The binding site on this YjbQ family protein from Pseudomonadota posed a problem of mixed chemistry: a binder had to accommodate charges of both signs alongside nonpolar side chains, across a surface formed largely by helices and loops. The starting binder was a 116-residue nanobody, numbered here sequentially rather than by an antibody convention. All structures and binding effects were predicted by computation, and none was measured.

Target sequence: MPHPSLSIEIPTPQHQALVPVTRQIQRAVEQLGLVDGVVHLIVQHTTCGLMINENADPDVCLDILRRLETLIPWHDSEDRHAEGNTAAHLRSILTGCTLTIPVEHTRLQLGTWQGIFLAEFDGPRTRRILATSISRAEEK

Starting nanobody: EVQLVESGGGLVQAGGSLRLSCAASGSFHSILLSGWYRQAPGKQRVVVASIASDGTTKYSNSVKGRFTISRDNAKNTVYLQMNSLKPEDTAVYYCWLQDNYYNNYWGQGTQVTVSS

The predicted pose of the binder on its target:
């Protein structure tokens, strides 16, 4: 069976941001015609990531970004990368670049408080998420 | 079309109480989350309280113990009981709702003004 894919462009508003993308991913599931199965997501970048986190309180997102800056400061005098953005690469590695989410009846099967976020660590930019549908085989 | 209509805002003295209501009407999918956000002048909109379809609740620290969110599923209505109001609670209060297709709906807002 083919595994159709859809590319989703996400503008990010600032240097560091957790951008909610749950609705965009749900629309991609609908556009891909995925009824039951899984959707696989990958950001096609090295300085942003994908995560599932609480969707109702933006202060969680602000706290996460503040704590990441404390743990992985943007500047480190020992960094050797010419662009000076090693912190973004490291935060991206820790966050991860993929998610796989179950889909039933064309709806993302997230917990009530869960949302999908694109984690921008070196913006503002337009970022790309590739969504791939993997359908469950139908029974007759 | 989904419509959210807030009511119950107004002017109140510090230490007073108000009850906000948010009635949802129209054709919409099952509700996952609903709640209240507020926006003070010159500030970003922030969450005040949220309630899930299973009745679990979350509150910002600034309102815990003073505000209570509740929901009447039969009426598709969300309430915010605001007690012991402070001047820093002065804001436009917005109702929001997220359905099980992750559509977000917002009310037009109701002003709450707490005089010192």
């Amino acid at each position: 069976m083919p595994h159709p894919s859809l590319s989703i462009e996400i503008p990010t508003p600032q240097h560091q941001a957790l951008v909610p993308v749950t609705r965009q991913i749900q629309r991609a599931v609908e556009q891909l015609g995925l009824v039951d199965g899984v959707v696989h997501l990958i950001v096609q970048h090295t300085t942003c990531g994908l995560m599932i986190n609480e969707n109702a309180d933006p202060d969680v997102c602000l706290d996460i970004l503040r704590r990441l800056e404390t743990l992985i400061p943007w500047h480190d005098s020992e960094d050797r990368h010419a662009e000076g953005n090693t912190a973004a690469h490291l935060r991206s590695i820790l966050t991860g670049c993929t998610l796989t989410i179950p889909v039933e009846h064309t709806r993302l099967q997230l917990g009530t408080w869960q949302g999908i976020f694109l984690a921008e660590f070196d913006g503002p930019r337009t970022r790309r998420i590739l969504a791939t549908s993997i359908s469950r085989a139908e029974e007759k | 079309e989904v419509q959210l209509v807030e009511s119950g805002g107004g002017l109140v003295q510090a230490g007073g109480s108000l009850r906000l209501s948010c009635a949802a009407s129209g054709s919409f999918h099952s509700i996952l989350l609903s709640g209240w956000y507020r926006q003070a002048p010159g500030k970003q909109r922030v969450v005040v309280a949220s309630i899930a379809s299973d009745g679990t609740t979350k509150y910002s620290n600034s309102v815990k113990g003073r505000f209570t969110i509740s929901r009447d599923n039969a009426k598709n209505t969300v309430y915010l009981q605001m007690n012991s109001l402070k001047p820093e609670d002065t804001a436009v209060y917005y109702c929001w709702l997220q359905d099980n297709y992750y559509n977000n709906y917002w009310g037009q807002g109701t002003q709450v003004t707490v005089s010192s």

In the starting model, the nanobody's L33 in CDR1 and S50, A52 and K58 in CDR2 gathered around target W113, with K58 also pairing with target E54. Framework residues Y37 and V47 met target residues A56 to P58. In CDR3, Q98 hydrogen-bonded to target N55, while residues 100 to 103 lay against the target helix spanning T22 to E30 and the loop around L108.

## Variant 1: K58R/N103W

K58R/N103W scored above the starting nanobody and became the working design. R58 kept the salt bridge to target E54 and the contact with target W113, a dual role that may suit arginine's flat, charged end. W103 lay against target R23 without the hydrogen bond that asparagine had made. Either mutation could have supplied the gain.

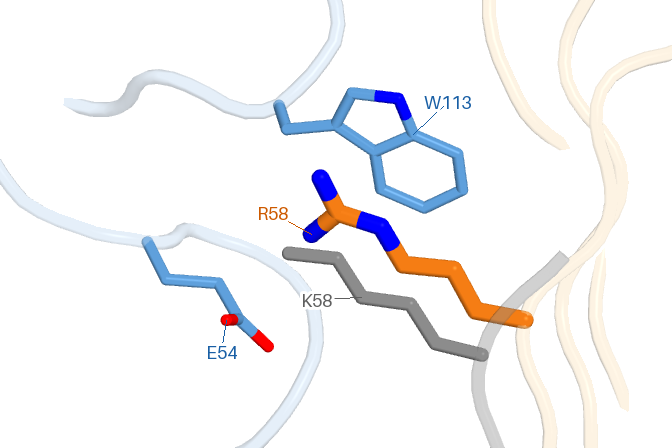
K58R is shown beside target E54 and W113, with the old side chain in gray, the new one in orange and target residues in blue. Each close-up shows one of several predicted models, with close polar atoms joined by dashes; the text counts only contacts that most of the models share.

## Variant 2: L33Y/S50L

L33Y/S50L was predicted to bind more weakly than the working design and was dropped. Y33 gained a hydrogen bond to the backbone of target W113 but lost leucine's contact with T112, while L50 reached target A56 as well as W113. The larger side chains may have fitted less comfortably around the tryptophan.

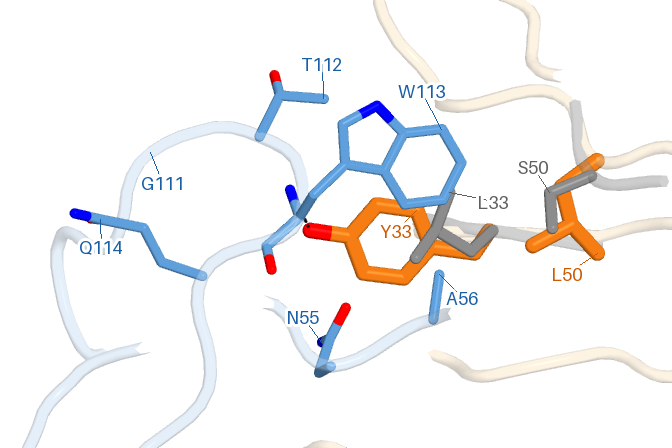
L33Y and S50L are shown with target N55, A56, T112 and W113.

## Variant 3: A52L/N100D

A52L/N100D scored far below the working design. A52 had rested on target W113 and N100 on target R107, but the variant could not be placed reliably, so its contacts were unknown. Crowding by leucine in a space occupied by alanine was one possible cause.

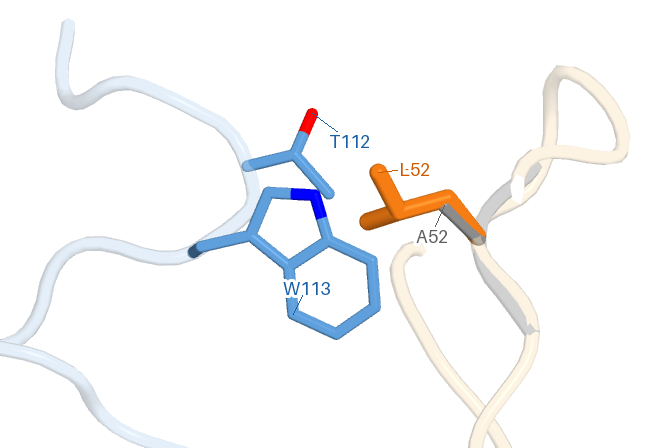
A52L is shown near target T112 and W113, with the variant superimposed on the earlier design's pose.

## Variant 4: L33I/R58I

L33I/R58I was a much poorer predicted binder than the working design. No dependable binding arrangement emerged. Isoleucine could not replace the salt bridge from R58 to target E54, and its branching near the backbone may have disturbed the fit of position 33 against target T112 and W113.

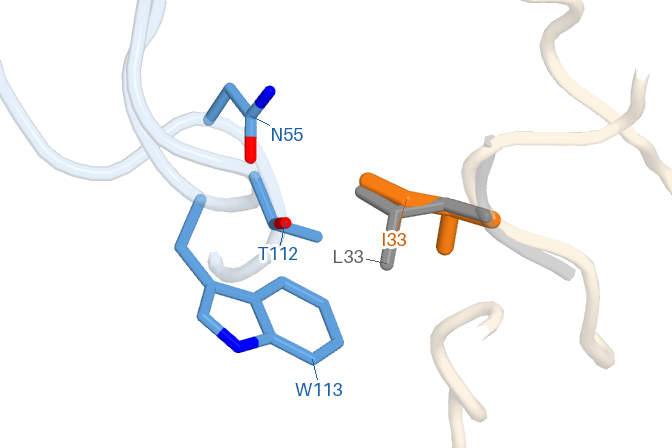
L33I is shown with target N55, T112 and W113.

## Variant 5: S50V/Y101W

S50V/Y101W was predicted to bind more tightly, and both mutations entered the working design. V50 kept serine's contact with target W113 while offering it a small nonpolar surface. W101 retained the hydrogen bond from its backbone to target R23 and the contacts with target Q26, E30 and R107, and its larger ring also reached T106. Better packing at either position could have explained the result.

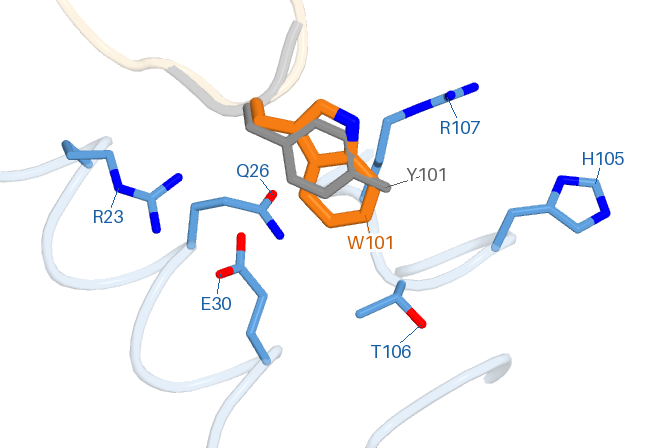
Y101W is shown among target R23, Q26, E30, T106 and R107.

## Variant 6: L33M/Y102R

L33M/Y102R was predicted to be very harmful, and the model gave no trustworthy placement. In the working design, L33 touched target W113, while Y102 sat among target T22, Q26, L108 and L110 and hydrogen-bonded to the L108 backbone. A flexible, charged arginine probably suited that partly nonpolar site poorly, although methionine may also have contributed.

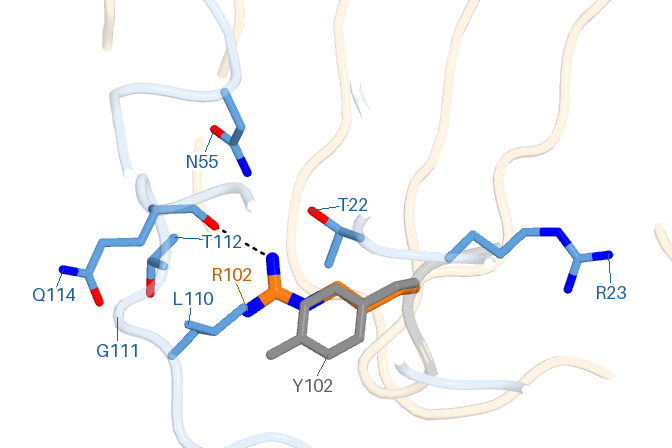
Y102R is shown with target T22, R23, L110 and nearby residues.

## Variant 7: L32V/T56D

L32V/T56D gave a better predicted binder and was carried forward. Binder T56 had only grazed target W113, whereas D56 lay against it and formed a hydrogen bond, as a carboxylate can with an indole NH. V32 brushed target T112, where leucine had made no consistent contact. The new bond offered a plausible explanation, but the mutations were not separated here.

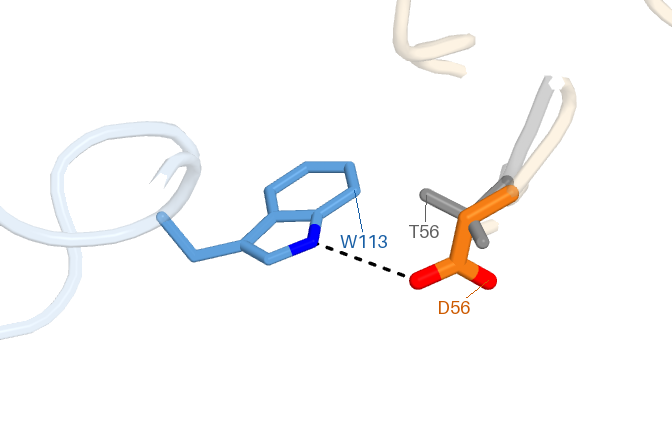
T56D is shown beside target W113.

## Variant 8: W101F/Y102W

W101F/Y102W scored below the working design. F101 no longer reached target T106, and W102 kept tyrosine's packing partners but lost the hydrogen bond to the target L108 backbone. Elsewhere, binder Q98 gained a hydrogen bond to target N55 and binder N100 settled against target R107, apparently without making up the loss.

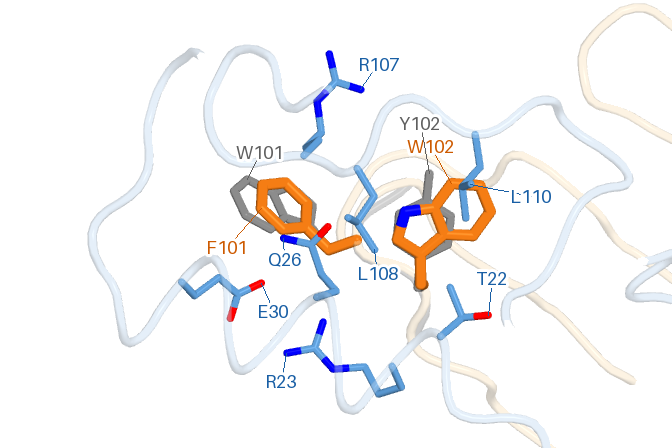
W101F and Y102W are shown with target T22, Q26, E30, R107, L108 and L110.

## Variant 9: L33F/Y102L

With L33F/Y102L, the nanobody was predicted to bind far more weakly, and its position on the target was uncertain. Leucine lacked both the ring and the hydroxyl that Y102 had used around target L108. Phenylalanine may also have been too bulky where L33 had met target T112 and W113.

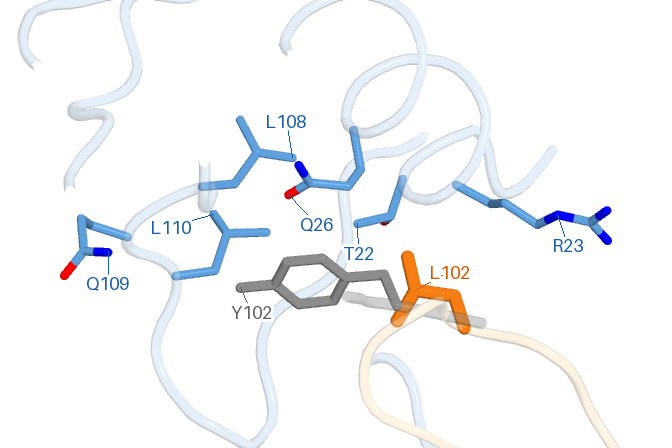
Y102L is shown with target T22, Q26, L108 and L110.

## Variant 10: I31P/Q98M

I31P/Q98M was predicted to be harmless but brought no gain, so the working design was kept. Neither isoleucine nor proline at position 31 engaged the target consistently. Q98 had only skimmed target N55, and M98 made similarly faint contact with N55 and T112, suggesting that both positions were peripheral.

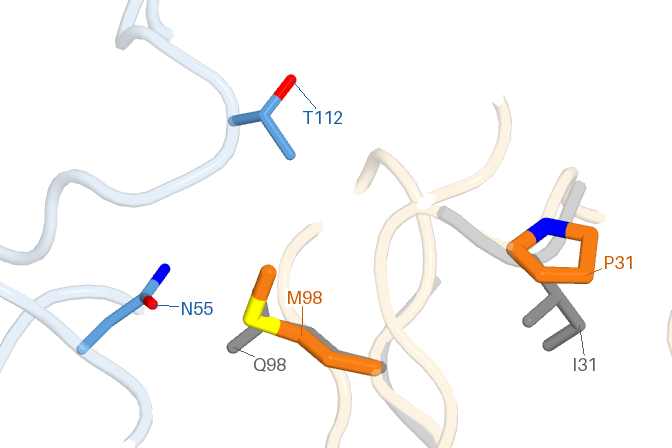
I31P and Q98M are shown with target N55 and T112.

## Variant 11: R58S/Y102R

R58S/Y102R scored far below the working design. S58 still touched target W113 but could not form the salt bridge to E54. R102 picked up target R23 while losing both the packing and the hydrogen bond at target L108. The loss of polar anchors in both regions probably accounted for the decline.

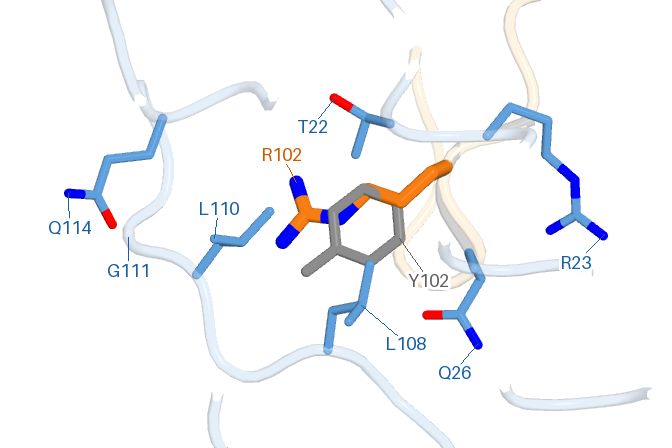
Y102R is shown among target T22, R23, Q26, L108 and L110.

## Variant 12: N100K/Y102H

N100K/Y102H made a much poorer predicted binder. H102 met target T22, R23 and Q26 but lost tyrosine's hold on L108 and L110, including the backbone hydrogen bond. K100 made fuller contact with target R107 than asparagine had, although bringing like charges together may have carried its own cost.

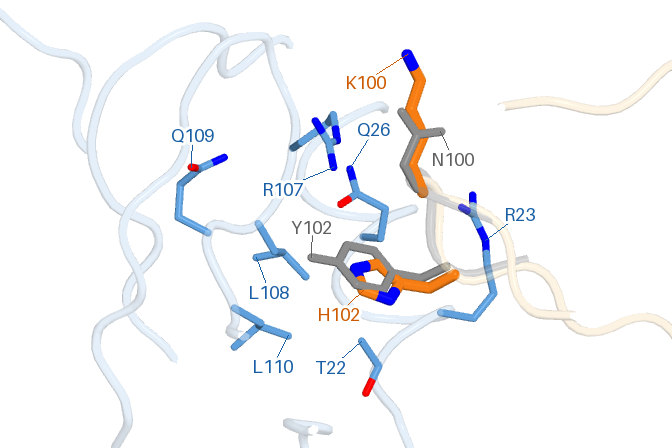
N100K and Y102H are shown with target T22, R23, Q26, R107, L108 and L110.

## Variant 13: L33I/W103V

L33I/W103V was predicted to bind more weakly than the working design. The contacts did not explain this: I33 still met target T112 and W113, V103 still met target R23, and binder V50 even gained target A56. Side-chain shape may have mattered, since valine lacks the aromatic face that tryptophan can offer an arginine.

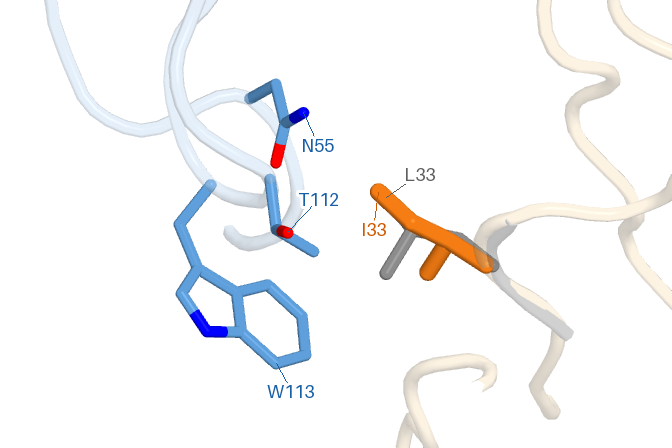
L33I is shown beside target N55, T112 and W113.

## Variant 14: V32L/R58K

V32L/R58K, which restored two starting residues, was predicted to be harmful. L32 grazed target T112 as valine had, and K58 preserved the salt bridge to target E54 and the contact with W113. At least one of V32 and R58 was therefore preferred, for reasons the contacts left unclear.

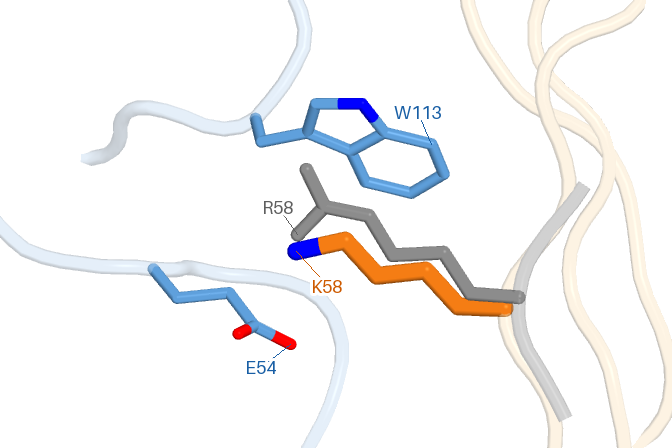
R58K is shown with target E54 and W113.

## Variant 15: V50W/Y102F

V50W/Y102F scored far below the working design. F102 kept tyrosine's packing partners but had no hydroxyl to bond with the target L108 backbone. W50 spread beyond target W113 onto A56 and D57, and binder D56 lost its hydrogen bond to W113, possibly through crowding. Either lost bond could have contributed.

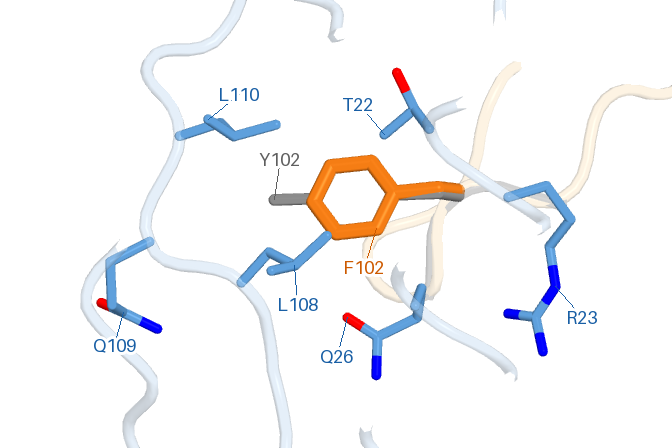
Y102F is shown with target T22, Q26, L108 and L110.

## The final design and the target's preferences

The best design was variant 7, which carried L32V/S50V/T56D/K58R/Y101W/N103W. It scored far above the starting nanobody, and its interface was predicted with moderate confidence.

Final nanobody: EVQLVESGGGLVQAGGSLRLSCAASGSFHSIVLSGWYRQAPGKQRVVVAVIASDGDTRYSNSVKGRFTISRDNAKNTVYLQMNSLKPEDTAVYYCWLQDNWYWNYWGQGTQVTVSS

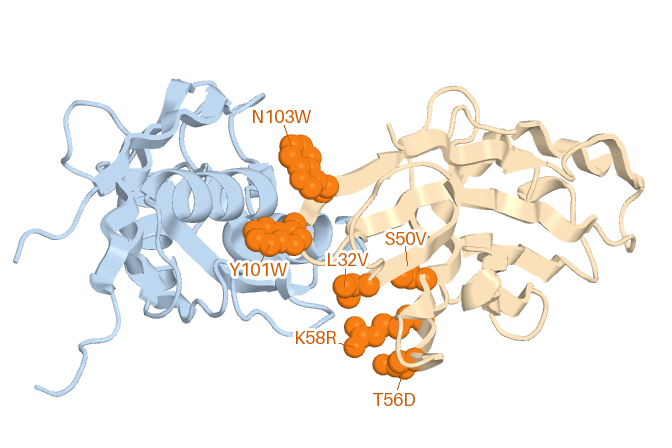
The final complex is shown with the target in pale blue, the binder in pale orange and side chains that differ from the start as orange spheres.

The predictions favored a binder that held two regions of the target, although the pairing of mutations made each positional preference an inference. Around target W113, they favored leucine at binder position 33, a compact nonpolar valine at 50, a small alanine at 52, a hydrogen-bonding aspartate at 56 and an arginine at 58 that also paired with target E54. Nearby, binder Y37 and V47 contacted target A56 and D57 but were never varied.

Along the target helix and adjoining loop, the predictions favored aromatic CDR3 residues: tryptophan at 101 reaching target T106, tryptophan at 103 against target R23, and tyrosine at 102, supplying both a ring for packing and a hydroxyl for the target L108 backbone.

Every variant that replaced binder L33 or Y102 scored lower, even when the substitute was similar. The predictions also argued against bulky residues at binder positions 50 and 52 and against removing the positive charge at 58. Additional contacts alone did not ensure tighter predicted binding.